Tuning a minibinder against a bacterial glyoxalase-family protein

The surface covered by this binder was a patch of beta strands and neighbouring loops, with aromatic, sulfur-containing and polar side chains. It belonged to a bacterial glyoxalase/fosfomycin resistance/dioxygenase domain-containing protein.

The target sequence, possibly one domain of the full protein: MLRTMFQMYLKNSVEAVEMYQKAFDAKLLYESKNEDGSYLHAELDACGQVLAISEALDERKIGNTMQFCFHFGEGNEEIVKRAYEVLKDGAKINQPLGPCFFSSCMFGIVDKFGVDWCIFV

The starting design, a helical minibinder of 83 residues: GSAEYQAALAALLETKREVREFLRENPLSEEERQEVKEAYIELAREFVREHRDDVRAQFGAPNRSLIFFGPAALEPSLDEAAQ

Predicted starting complex, target first:
């Protein structure tokens, strides 16, 4: 296996890529645009995990069977805090930033694009 | 959660910190390390069972897999790789 990549189909893909770049200090590895300027395909290196984003062509149902769990480890609280400050804009906050039974610093949200996050040290 | 829940949570997280420090500071066999990590995981499972309503309020379901990052998640070397 050369790498893992999580393919996401999101409305407003340009805004989504900009948000994830800010949240994770993510590097844009590849881009290809549709005629309207939305992403046909974009690849972000989000802290070592590739997130692939394409503009959704139709209305998509937000599911509840999958969640991104980014585990940064103790000492990386500023990374978790930065992600929270950016991703919380327009989000449904399920667990606000704080301690829980498995981490001293975690949050759980569904962001404005419908992506479900559990990010913690 | 209640003040009682918050105190119990703080105690659990302090125990986790102490377990990780113990694993960092002591030369243990792989079997011994596994035993220590599994003992802590059982303690965390008991915590979730005892505080079911507070955990459910925080996470929506008491059996969400959030507590099962496996014994490897307790190894201090995981933090070093992430840094």
């Amino acid at each position: 296996m050369l790498r893992t990549m999580f393919q996401m189909y999101l409305k407003n893909s340009v805004e989504a890529v900009e948000m994830y770049q800010k949240a994770f200090d993510a590097k844009l590895l590849y881009e290809s645009k549709n005629e309207d300027g939305s992403y046909l395909h974009a690849e972000l290196d989000a802290c070592g995990q590739v997130l692939a984003i394409s503009e959704a062509l139709d209305e998509r149902k937000i599911g509840n069977t999958m969640q991104f769990c980014f585990h940064f480890g103790e000492g990386n609280e500023e990374i978790v805090k930065r992600a929270y400050e950016v991703l919380k804009d327009g989000a449904k906050i399920n667990q606000p930033l704080g301690p829980c039974f498995f981490s001293s610093c975690m949050f759980g949200i569904v962001d404005k694009f419908g992506v479900d996050w559990c990010i913690f040290v | 959660g209640s003040a009682e829940y918050q105190a119990a949570l703080a105690a659990l997280l302090e125990t986790k910190r102490e377990v990780r420090e113990f694993l960092r500071e002591n030369p243990l066999s792989e079997e011994e390390r596994q035993e220590v990590k599994e003992a802590y995981i059982e303690l965390a499972r008991e915590f979730v069972r005892e505080h079911r309503d507070d955990v459910r309020a925080q996470f929506g379901a008491p059996n969400r897999s959030l507590i099962f990052f496996g014994p490897a998640a307790l190894e201090p070397s995981l933090d070093e790789a992430a840094q």

Each candidate was made from the best design so far, called the reference, and compared with it. All structures and outcomes came from a prediction model, and none was confirmed by experiment.

The first candidate, with aspartate in place of Leu13 and valine in place of Arg20 in the binder's first helix, scored below the starting design. The model could not place either design on the target with confidence, so contacts offered no explanation.

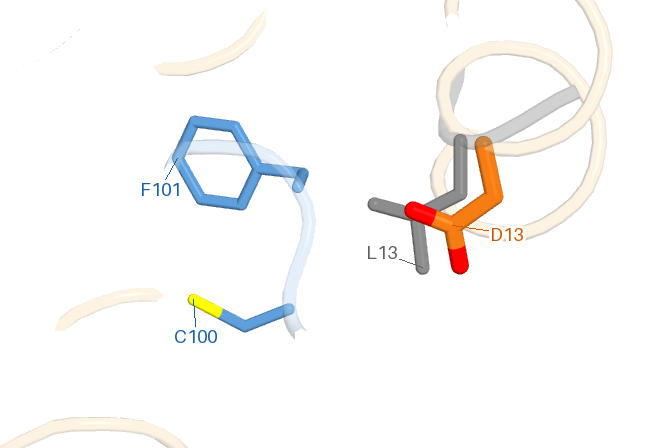
Aspartate (orange) in place of Leu13 (gray), with target Cys100 and Phe101 in blue and the old binder laid onto the new pose. Dashes in these pictures mark polar contacts in a single prediction; the discussion ignores those that don't recur across predictions.

With valine in place of Leu9 and methionine in place of Phe69, the next candidate came out ahead in the prediction and became the reference. The binder now had a well-defined position, with Val9 in its first helix resting against Cys100 and Phe101 in a target loop. Binder Met69, in the third helix, made no consistent contact. Since the substitutions arrived together, neither could take the credit alone.

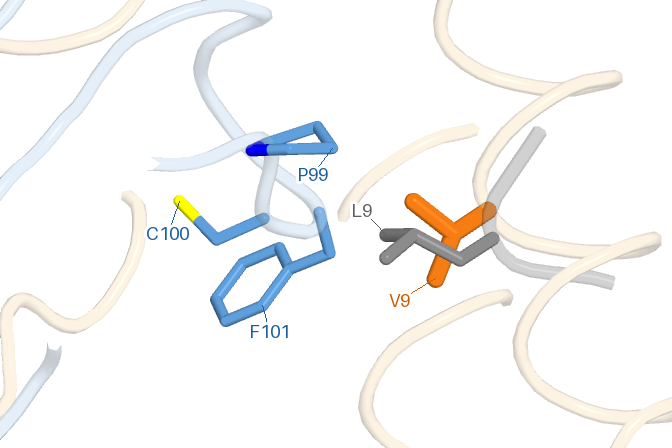
Valine in place of Leu9, with target Pro99, Cys100 and Phe101.

Methionine in place of Pro71 had a strongly positive predicted effect and was carried forward. In the binder's third helix, the proline had made no lasting contact, whereas methionine lay against target Phe101. The binder also shifted, bringing its Ile67 onto that ring and its Met69 onto target Phe120. A flexible, nonpolar side chain suits an aromatic surface, and removing a proline may also have helped the helix.

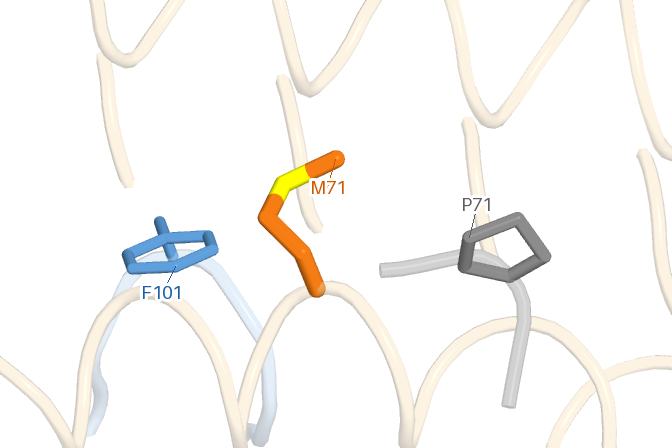
Methionine in place of Pro71, with target Phe101 and the old binder laid onto the new pose.

A candidate combining leucine in place of Val9, leucine in place of Ala61 and serine in place of Gly70 ranked far lower. Binder Leu9 kept valine's contacts with target Pro99 and Cys100 and added Phe101, while position 61, in a binder loop, stayed uninvolved. In the third helix, glycine had only grazed target Phe101 and Phe102, but serine pressed against them. Binder Met69 lost its contacts with target Phe102 and Phe120, suggesting that the helix sat less well.

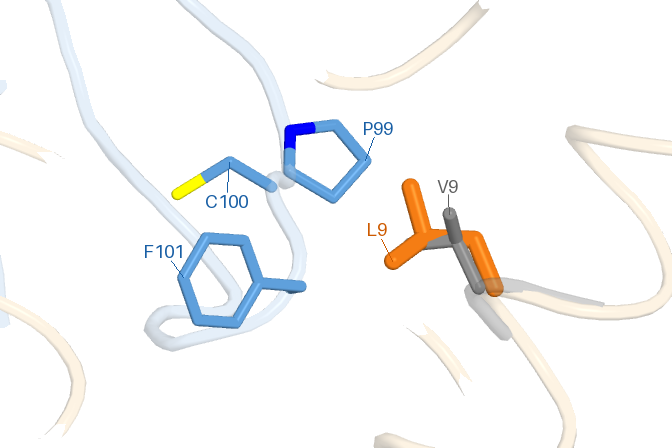
Leucine in place of Val9, with target Pro99, Cys100 and Phe101.

Alanine in place of Phe59, together with asparagine in place of Leu74, made the design much less likely to bind, by the model. From the binder's second helix, Phe59 had spanned target Gln95, Cys100, Phe101, Phe102 and Met106, whereas alanine merely brushed Asn94. The polar asparagine gave up leucine's contact with target Phe102, and the salt bridge from binder Lys16 to target Glu74 disappeared. Lost nonpolar packing was a likely cause, though the cost could not be divided between the substitutions.

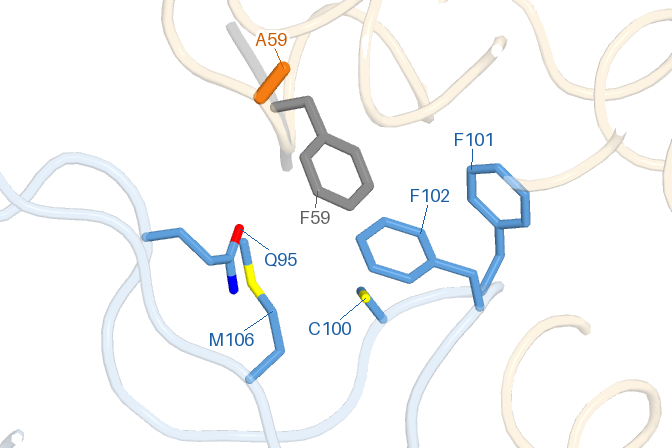
Alanine in place of Phe59, with target Gln95, Cys100, Phe101, Phe102 and Met106.

Isoleucine in place of Ala73 and serine in place of Pro76, both in the third helix, came out behind in the prediction. Alanine had touched target Phe120, and isoleucine reached His71 and Phe102 as well. Serine lost proline's faint contact with target His71, while binder Leu74 gained one with target Phe101. The added packing did not account for the decline.

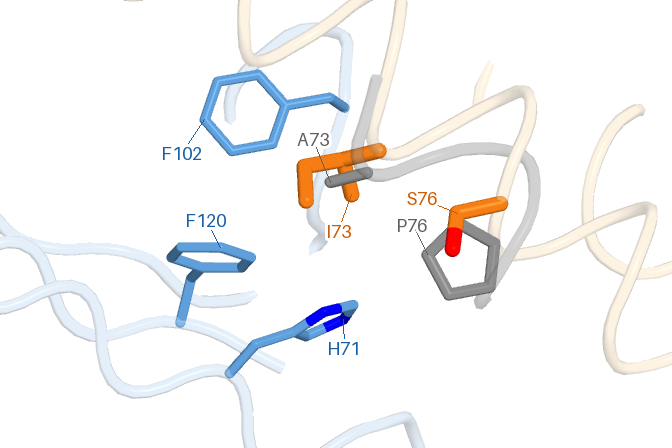
Isoleucine in place of Ala73 and serine in place of Pro76, with target His71, Phe102 and Phe120.

For leucine in place of Val9 with alanine in place of Leu66, the predicted effect was negative. Binder Leu9 again reached target Phe101, and binder Gln58 gained a backbone hydrogen bond to target Gln95. In the third helix, however, Leu66 had covered Cys118 on a target strand, and alanine only skimmed target Phe102. The shorter side chain may have left that strand poorly covered.

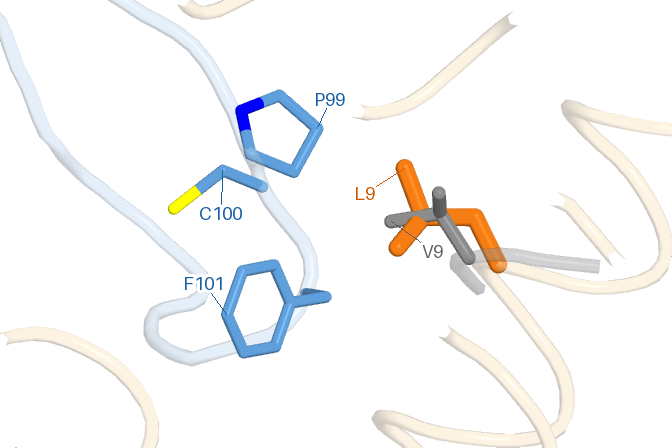
Leucine in place of Val9, with target Pro99, Cys100 and Phe101.

Leucine in place of Phe59, paired with serine in place of Gly70, scored below the reference. Leucine still met target Cys100, Phe101 and Phe102 but no longer reached Gln95 or Met106, and serine again pressed on the loop's aromatic rings. Binder Lys16 lost its salt bridge to target Glu74, and binder Met69 came off target Phe102. Either substitution could have been responsible.

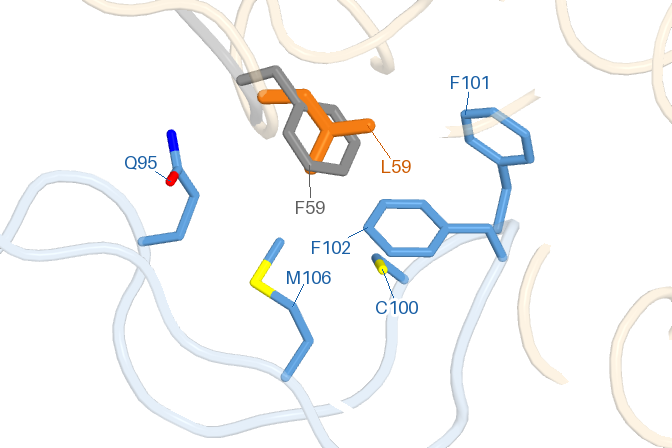
Leucine in place of Phe59, with target Gln95, Cys100, Phe101, Phe102 and Met106.

Lysine in place of Leu13 came out far behind in the prediction. From the binder's first helix, leucine had rested on target Ser103 and Ser104, and lysine kept only Ser104. A new salt bridge between binder Arg20 and target Glu74 did not make up the difference. A charged side chain was probably a poor fit so close against the loop.

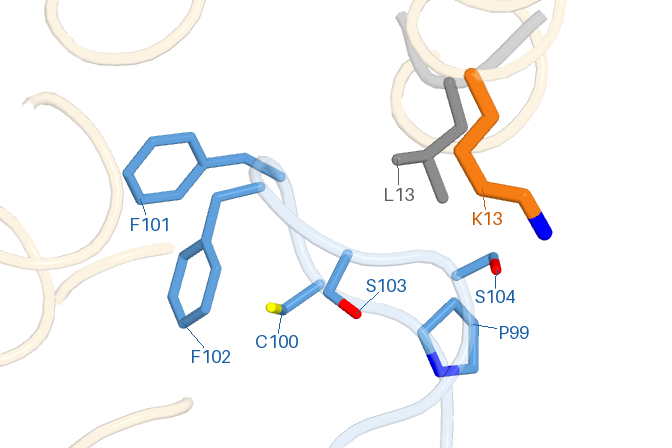
Lysine in place of Leu13, with the target loop from Pro99 to Ser104.

The candidate with serine in place of Gly1, glycine in place of Ser65 and methionine in place of Leu66 ranked higher and became the reference. Binder positions 1 and 65 had no stable target contact before or after. Methionine lay against target Cys118, as leucine had, and binder Gln58 gained the backbone hydrogen bond to target Gln95. Methionine's flexibility may have improved the fit, but it was not tested alone, and the same hydrogen bond had already appeared in a losing candidate.

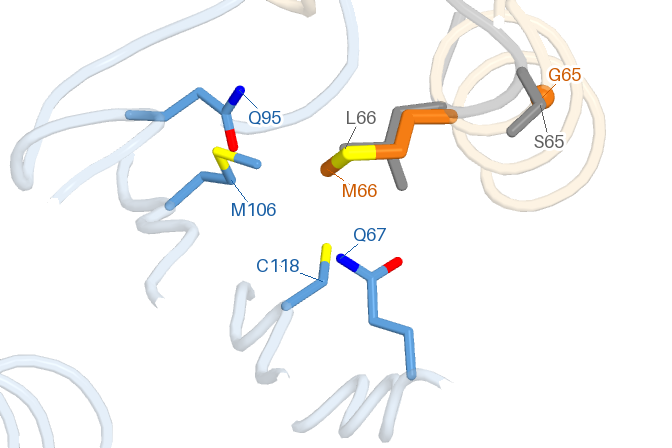
Methionine in place of Leu66 and glycine in place of Ser65, with target Gln67, Gln95, Met106 and Cys118.

On its own, serine in place of Gly70 scored far below the reference. Where glycine had just brushed target Phe101 and Phe102, serine pushed against both, and binder Met69 once more lost target Phe102. Glycine's lack of a side chain probably let the helix lie close to these rings, which may also explain part of the earlier losses involving this serine.

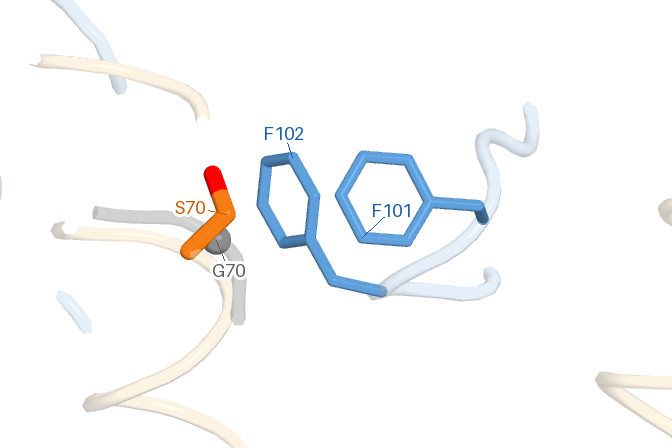
Serine in place of Gly70, with target Phe101 and Phe102.

With leucine in place of Val55 and isoleucine in place of Gly70, the design was far less likely to bind, by the model. Val55, in the binder's second helix, had touched target Phe101, but the new candidate could not be positioned reliably at all. Crowding at binder position 70 was a plausible cause, although the leucine may have contributed.

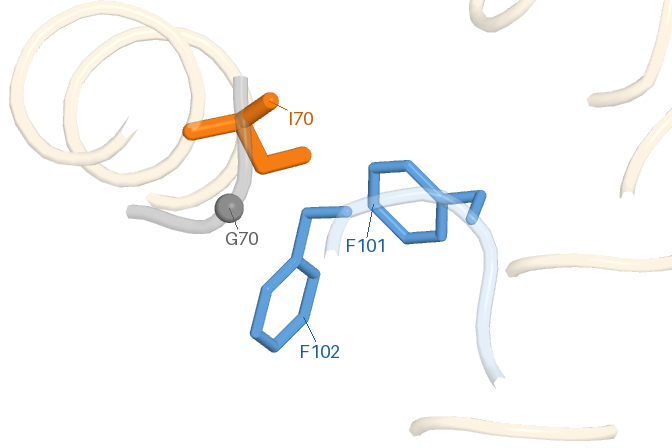
Isoleucine in place of Gly70, with target Phe101 and Phe102.

Phenylalanine in place of Val9 had a negative predicted effect. The ring kept valine's contacts with target Pro99 and Cys100 and added Phe101, and binder Arg20 formed a salt bridge with target Glu74. Binder Gln58, however, lost both its hydrogen bond to the backbone of target Pro99 and its contact with Cys100, perhaps displaced by the bulkier residue.

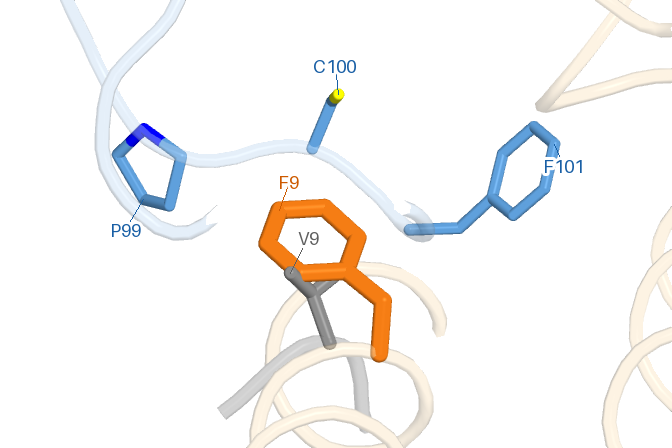
Phenylalanine in place of Val9, with target Pro99, Cys100 and Phe101.

Leucine in place of Val9 and valine in place of Pro76 ranked about level with the reference, which stayed unchanged. Leucine extended to target Phe101, and valine sat more fully on target His71 than proline had. Together, the extra contacts brought no clear benefit.

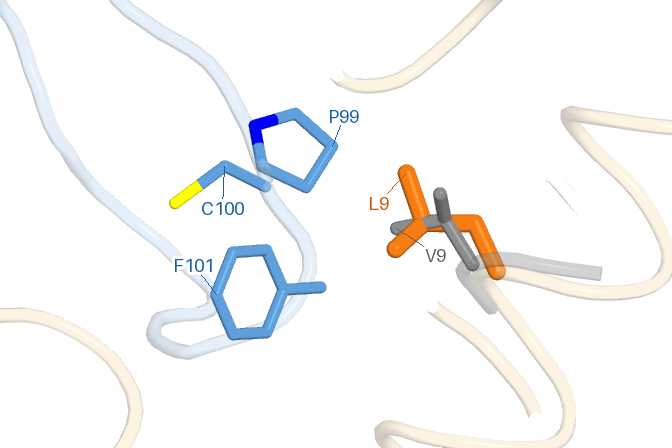
Leucine in place of Val9, with target Pro99, Cys100 and Phe101.

For leucine in place of Val9, alanine in place of Phe68 and valine in place of Pro76, the predicted effect was roughly neutral, and the reference was kept. Leucine and valine again reached target Phe101 and His71, respectively. Binder Arg20 gained a salt bridge and binder Ser77 a hydrogen bond, both to target Glu74, while binder Leu74 met target Phe101. Neither residue at position 68, in the third helix, consistently touched the target, which may be why losing the ring was tolerated.

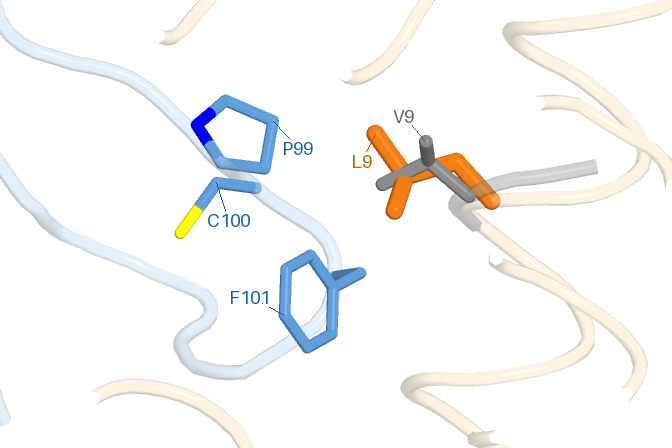
Leucine in place of Val9, with target Pro99, Cys100 and Phe101.

Phenylalanine in place of Val55 ranked far lower. Both side chains touched target Phe101, but with the larger one present, binder Phe59 came off that ring. Binder Gln58 also lost its backbone hydrogen bond to target Gln95 and its contact with Cys100. The added bulk seemed to push its neighbours in the second helix away from the target.

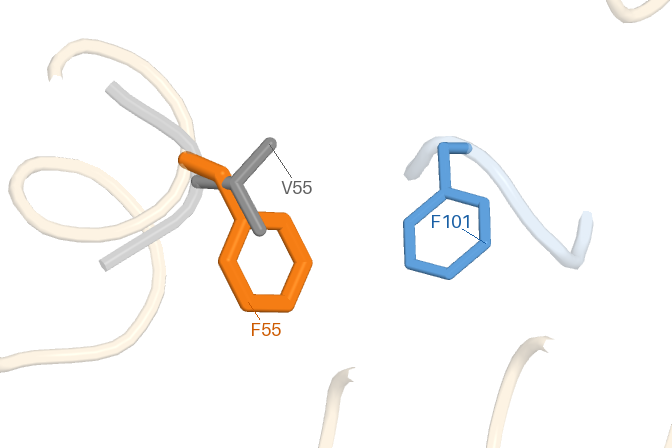
Phenylalanine in place of Val55, with target Phe101.

The best design overall carried Ser1, Val9, Gly65, Met66, Met69 and Met71. It scored far above the start, and the model was confident of its interface.

Its sequence: SSAEYQAAVAALLETKREVREFLRENPLSEEERQEVKEAYIELAREFVREHRDDVRAQFGAPNRGMIFMGMAALEPSLDEAAQ

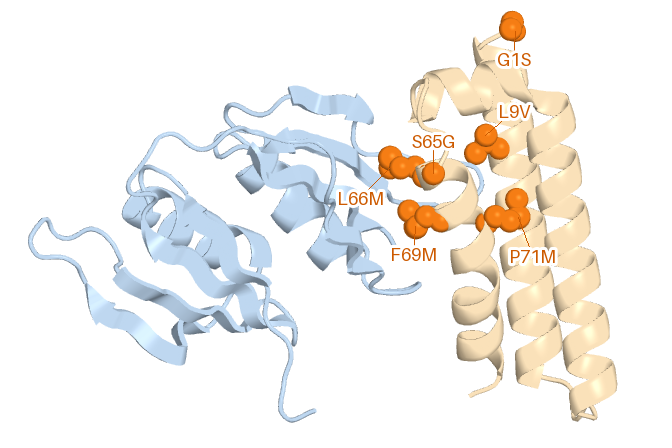
The final complex, with the target in pale blue, the binder in pale orange and the side chains that differ from the start as orange spheres.

Against this target, the predictions favored surrounding the loop's Phe101 and Phe102 with nonpolar side chains. Binder Leu12, Phe47, Val48, Val55, Ile67 and Met71 met the first ring, Met69 and Leu74 met the second, and the large aromatic Phe59 spanned both. On the strands, binder Met66 covered target Cys118, while binder Met69 and the small Ala73 covered target Phe120. Polar links completed the interface, from binder Lys16 to target Glu74, binder Gln58 to target Gln95 and Pro99, and binder Ser77 to target His71.

Fit appeared to matter more than added contact. In the binder, the predictions favored glycine at 70, methionine over proline at 71, leucine over lysine at 13, and valine over phenylalanine at 9 and 55, with leucine apparently tolerated at 9. They argued against adding a side chain at 70 or a charge at 13. Less certainly, since those substitutions came in pairs, they also disfavored shrinking 59 or 66, enlarging 73 or making 74 polar.